User: The target is the Corynebacterium UPF0102 protein FRC0190_01549: MAARHNHYLAVLGEDFVAQQYANEGYDITARNVAFSVGEIDIIATSPQGEVVFIEVKTRSSSLMDAAEAVTPTKMRKIHRAASIWLQGKPFADIRFDVVAVHVDEYGELDMTRYQGVEYGAC
The starting minibinder is: NKKEKIVEKIIDFLKKEFGFDDDDDSFSSLTKILYDVVYDDDDDDDLDEFYDILFNYVYLFFYLYFKKNIKKFKKAIKKLKKFFKKLRR
Where do they meet?

Model: Binder helix 3 lies along the target helix spanning Arg76 to Leu86 and reaches a hydrophobic patch that includes target Phe91, Ile94, Phe96 and Tyr119. Binder helix 2 brings aspartates to target Arg76, while helix 4 rests against Phe91. Every structure and outcome here is computed, with nothing measured in a lab.

User: How does the Y57L candidate bind compared with the starting design, our first incumbent?

Model: It is predicted to bind more weakly. Binder Tyr57, in helix 3, lies against target Arg76 and Arg80, hydrogen bonding to Arg80 and the Arg76 backbone. The leucine variant cannot be placed reliably, perhaps because a purely hydrophobic side chain offers these arginines no polar partner.

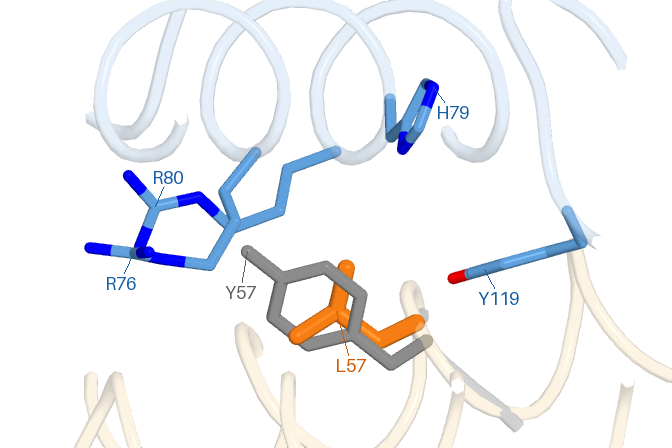
Y57L beside target Arg76, His79, Arg80 and Tyr119, with the old side chain gray, the new one orange and target residues blue. Each close-up shows one of several predicted models, with close polar atoms joined by dashes; a bond that most other predictions lack is treated as absent in the text.

User: How would S29K+Y63R change the interaction?

Model: It would be expected to weaken it greatly. Binder Ser29, in helix 2, only grazes target Gly120, whereas Tyr63, in helix 3, nestles among target Leu86, Phe91 and Ile94 and hydrogen bonds to the Ala92 backbone. No dependable complex emerges, and neither substitution can be blamed alone.

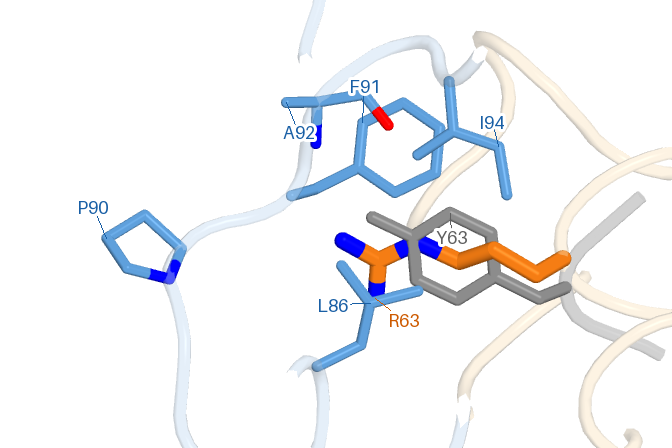
Y63R among target Leu86, Phe91, Ala92 and Ile94.

User: Up, down or flat: how does L30A+I53A affect binding?

Model: Sharply up in the prediction, making this the new incumbent. In binder helix 2, Ala30 gives up leucine's faint touch on target Tyr119. In helix 3, Ala53 keeps isoleucine's contact with target Arg80 but leaves Val37. Arg80 trades its hydrogen bond with binder Tyr57 for a salt bridge with Glu49, and binder Ile33 gains target Gly120. Smaller side chains may let the helices settle better, though their separate contributions are unknown.

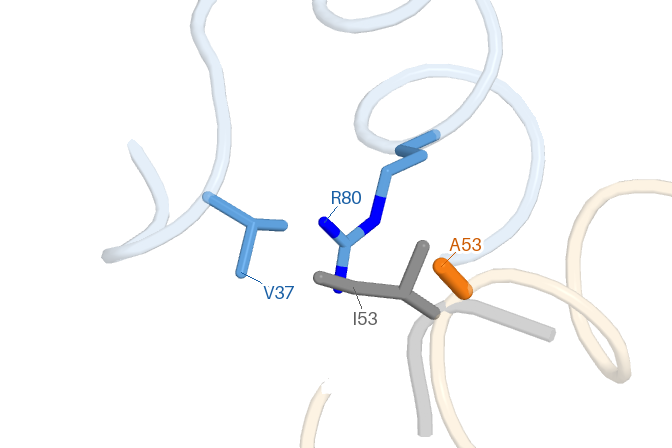
I53A next to target Val37 and Arg80.

User: Does N56E disrupt association with the target?

Model: No, modelled association is about the same, so the incumbent stays. Binder Asn56, in helix 3, hydrogen bonds to target Ser83 and Gln87. Glutamate loses those side-chain bonds but pairs with target Arg80 and leans on Ile84, apparently an even exchange.

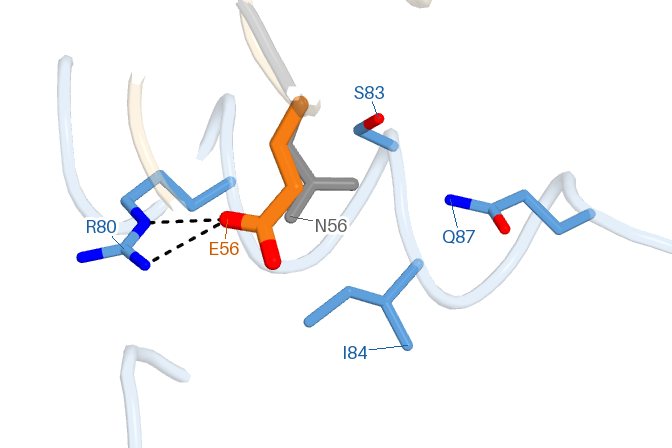
N56E with target Arg80, Ser83, Ile84 and Gln87.

User: How does Y63R alone compare with the incumbent?

Model: It is predicted to bind about as well, and is not kept. Arginine's long stem seems to stand in for the ring against target Leu86, Phe91 and Ile94, and the residue adds a hydrogen bond to the Pro90 backbone. Elsewhere, hydrogen bonds from binder Asn56 to target Ser83 and binder Tyr57 to target Tyr119 drop out, possibly offsetting that gain.

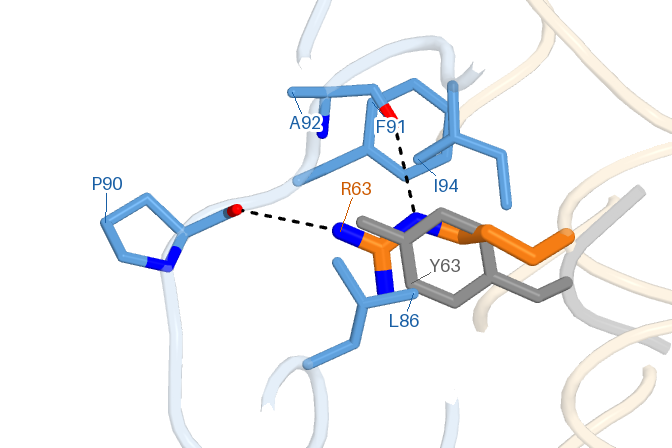
Y63R with target Leu86, Pro90, Phe91 and Ile94.

User: How would S29N+D52W change the interaction?

Model: By the prediction, it likely wouldn't, and the incumbent stands. Binder Asn29 sits against target Gly120 as serine now does. In helix 3, Asp52 hardly reaches target Arg80, while tryptophan covers Val37 and Ile84. Binder Leu60 loses target Phe96, however, so packing gained at the edge may cost some at the centre.

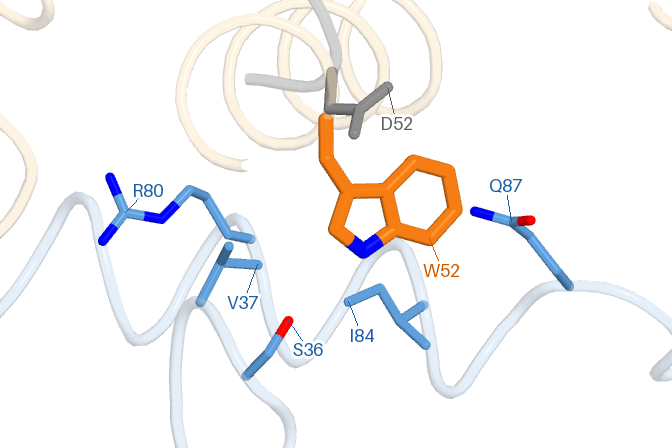
D52W near target Val37, Arg80 and Ile84.

User: Up, down or flat for Y59K?

Model: Computed binding goes far down. Binder Tyr59, in helix 3, rests on target Gln87, while lysine finds no lasting partner. Binder Glu49 and Ala53 also lose target Arg80. Despite some new contacts elsewhere, this suggests that the flat ring helps seat the helix in a way a flexible, charged chain cannot.

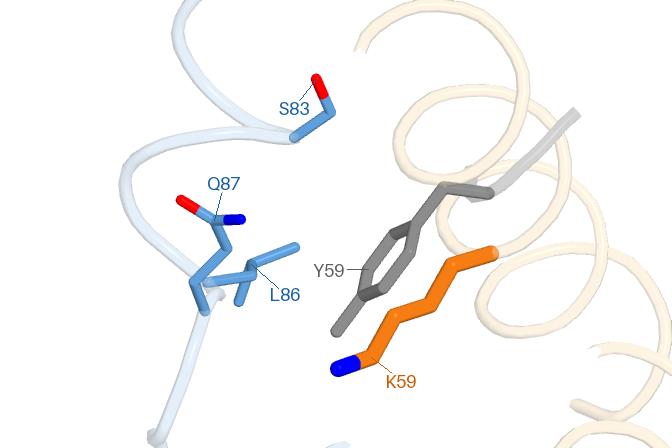
Y59K beside target Ser83, Leu86 and Gln87.

User: Does E49Q disrupt association?

Model: No, predicted association is essentially unaffected, and glutamate stays. Binder Glu49, in helix 3, forms a salt bridge with target Arg80, whereas neutral glutamine merely brushes Arg80 and Val37. That bridge therefore looks dispensable.

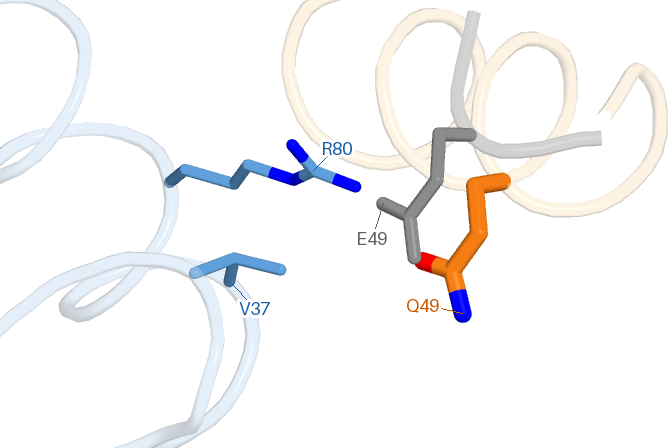
E49Q near target Val37 and Arg80.

User: How does the L60A candidate bind compared with the incumbent?

Model: Far more weakly, according to the prediction. Binder Leu60, in helix 3, fits among target His79, Phe96 and Tyr119. With alanine, no convincing bound arrangement is found, probably because a methyl group cannot fill the space between those rings.

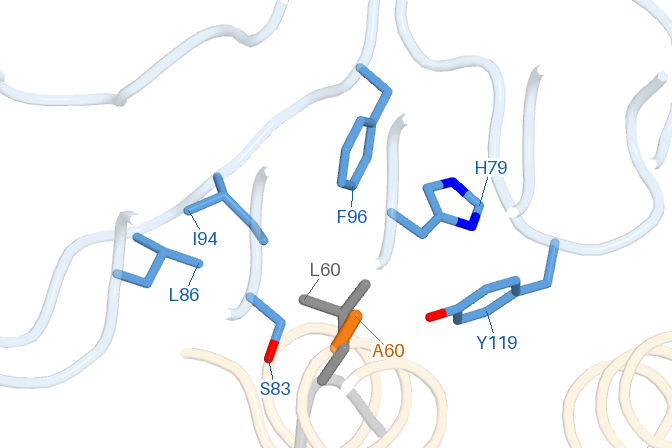
L60A among target His79, Ile94, Phe96 and Tyr119.

User: How would K67R change the interaction?

Model: It is predicted to strengthen it, so K67R joins L30A+I53A in the incumbent. Binder Lys67, in the loop after helix 3, only skims target Phe91 in the outgoing incumbent, while arginine lies against it. The charge is unchanged, so the gain plausibly comes from the flat guanidinium group suiting an aromatic ring.

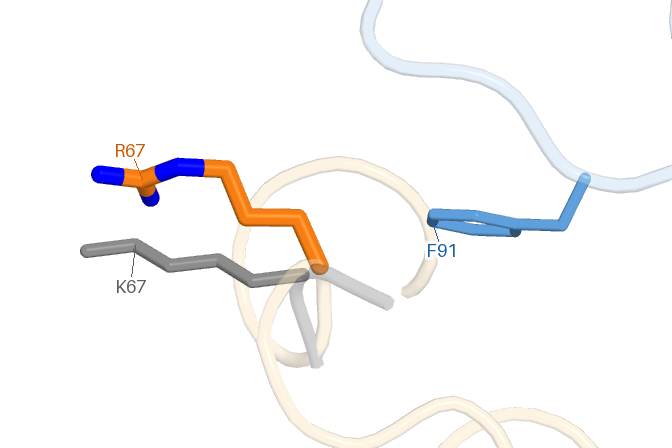
K67R beside target Phe91.

User: Up, down or flat for Y63R on this incumbent?

Model: Down, as modelled. Arginine again preserves the contacts with target Leu86, Phe91 and Ile94 and bonds to the Pro90 backbone. The same hydrogen bonds from binder Asn56 and Tyr57 disappear, and now binder Leu60 also loses target Tyr119. Arginines at both 63 and 67 may be harder to accommodate around target Phe91.

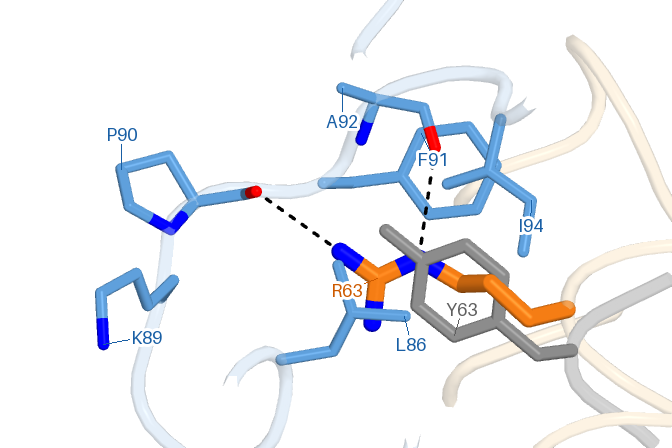
Y63R alongside target Leu86, Lys89, Pro90 and Phe91.

User: Does E49K+F61L disrupt association?

Model: Yes, predicted association is severely disrupted. Both helix 3 positions are marginal in the incumbent: binder residue 49 goes from brushing target Val37 and Arg80 to brushing Ser36 and Val37, and residue 61 scarcely meets target Tyr119 either way. These contacts don't explain the drop. Repulsion between lysine and target Arg80, or altered packing within the binder, could contribute.

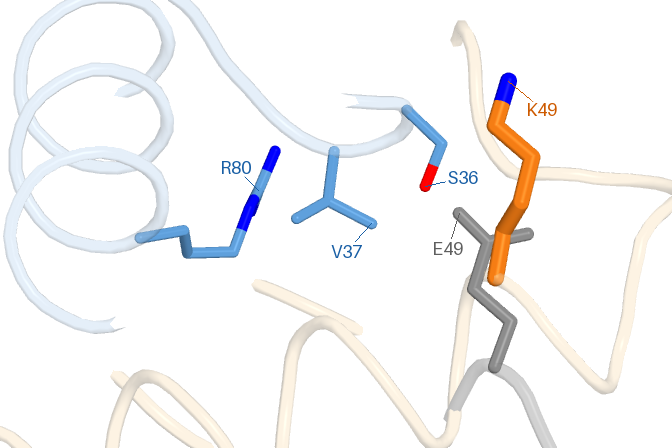
E49K near target Ser36, Val37 and Arg80.

User: How does D43E+Y57D compare with the incumbent?

Model: Its expected binding is much the same, and it is not adopted. Binder loop residue 43 has no stable target partner before or after. Asp57 gives up tyrosine's contacts with target Arg76 but forms a salt bridge with Arg80 and keeps the backbone hydrogen bond to Tyr119. Taken with Y57L, this suggests that a polar partner for the arginines matters more here than bulk.

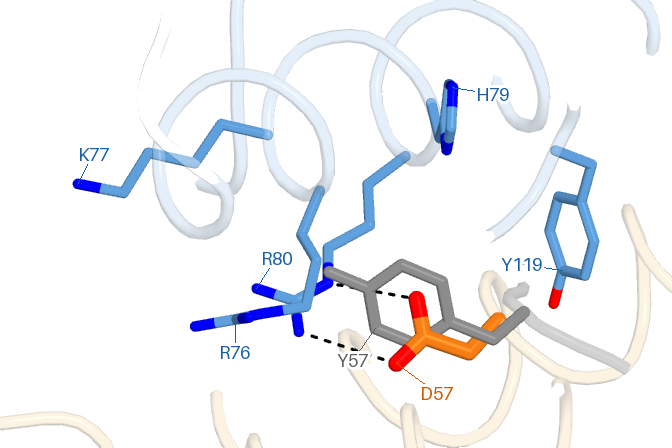
Y57D with target Arg76, Arg80 and Tyr119.

User: How would S29K+D43E change the interaction?

Model: The prediction shows little change, so the incumbent remains. Binder Lys29 retains target Gly120 and adds a salt bridge to Glu118, while the previously unengaged binder position 43 pairs with target Arg80. Such charge pairs may barely repay the cost of shedding water.

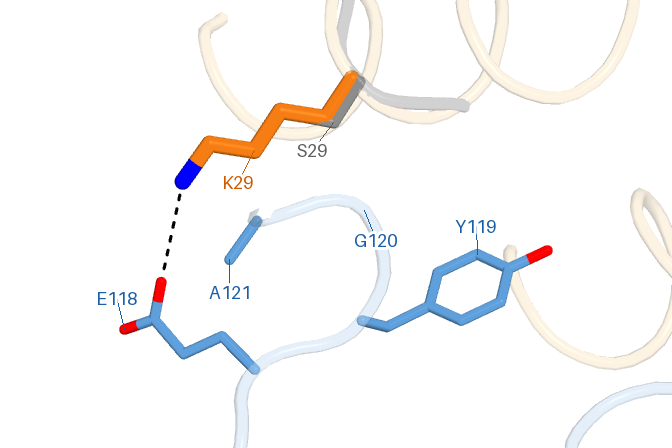
S29K beside target Glu118, Tyr119 and Gly120.

User: Up, down or flat for N56W?

Model: Steeply down in predicted binding, with no trustworthy placement on the target. Tryptophan is unlikely to reproduce binder Asn56's hydrogen bonds to target Ser83 and Gln87. Since glutamate loses those side-chain bonds without penalty, the likelier problem is a bulky ring where the helices approach closely.

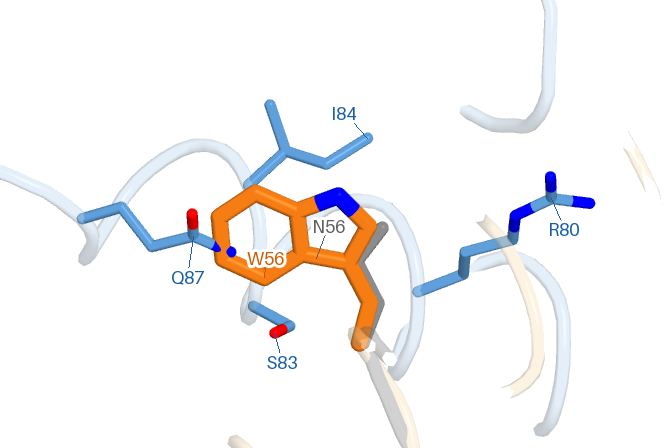
N56W, laid onto the incumbent's pose, with target Arg80, Ser83, Ile84 and Gln87.

User: Does Y57D+Y63R disrupt association?

Model: Yes, computed association suffers greatly. Binder Asp57 pairs with target Arg80 but holds neither Arg76 nor Tyr119, while binder Arg63 keeps tyrosine's contacts. Binder Leu60 loses target Tyr119, and binder Arg67 loses target Phe91. Each substitution is tolerated in some other setting, so replacing both tyrosines may leave too little to steady helix 3.

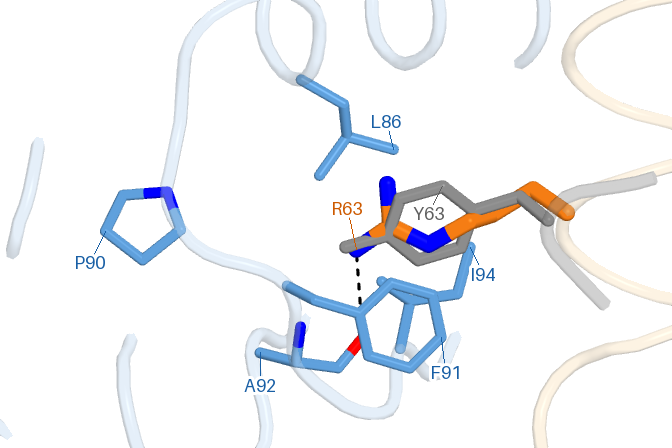
Y63R amid target Leu86, Phe91, Ala92 and Ile94.

User: Which design comes out best, and what does this target want?

Model: The best carries L30A+I53A+K67R, with a confidently modelled interface and predicted binding far better than the start.
Its sequence is: NKKEKIVEKIIDFLKKEFGFDDDDDSFSSATKILYDVVYDDDDDDDLDEFYDALFNYVYLFFYLYFRKNIKKFKKAIKKLKKFFKKLRR

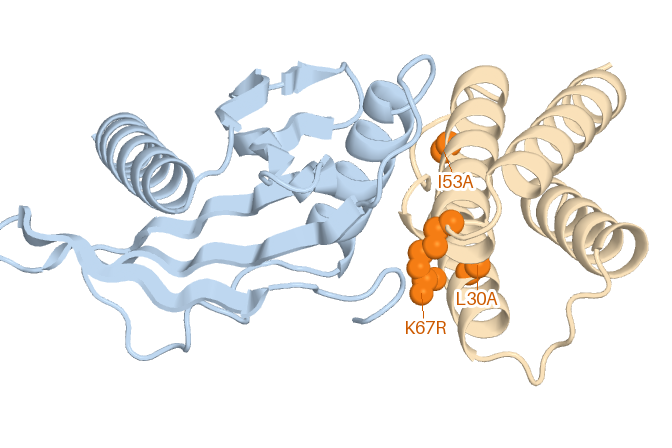
The whole final complex, target pale blue and binder pale orange, with the side chains changed by L30A+I53A+K67R as orange spheres.

The predictions favor an interface carried by binder helix 3. It has a substantial hydrophobic side chain, Leu60, among target His79, Phe96 and Tyr119, an aromatic Tyr59 on target Gln87, and a modest polar residue at 56 facing target Ser83. Binder position 57 suits a polar partner for target Arg76 or Arg80, and tyrosine is the safer choice at 63, against target Leu86, Phe91 and Ile94.

Around that core, they favor alanines at binder positions 30 and 53, taken together, and arginine at 67 against target Phe91. Binder Asp36 and Asp40 pair with target Arg76, though no candidate tests them.

They argue against alanine at binder position 60, tryptophan at 56, lysine at 59, leucine at 57, the E49K+F61L pair, and replacing Tyr57 and Tyr63 together. Extra peripheral salt bridges bring no evident predicted gain, and a substitution tolerated in one design needs rechecking in the next.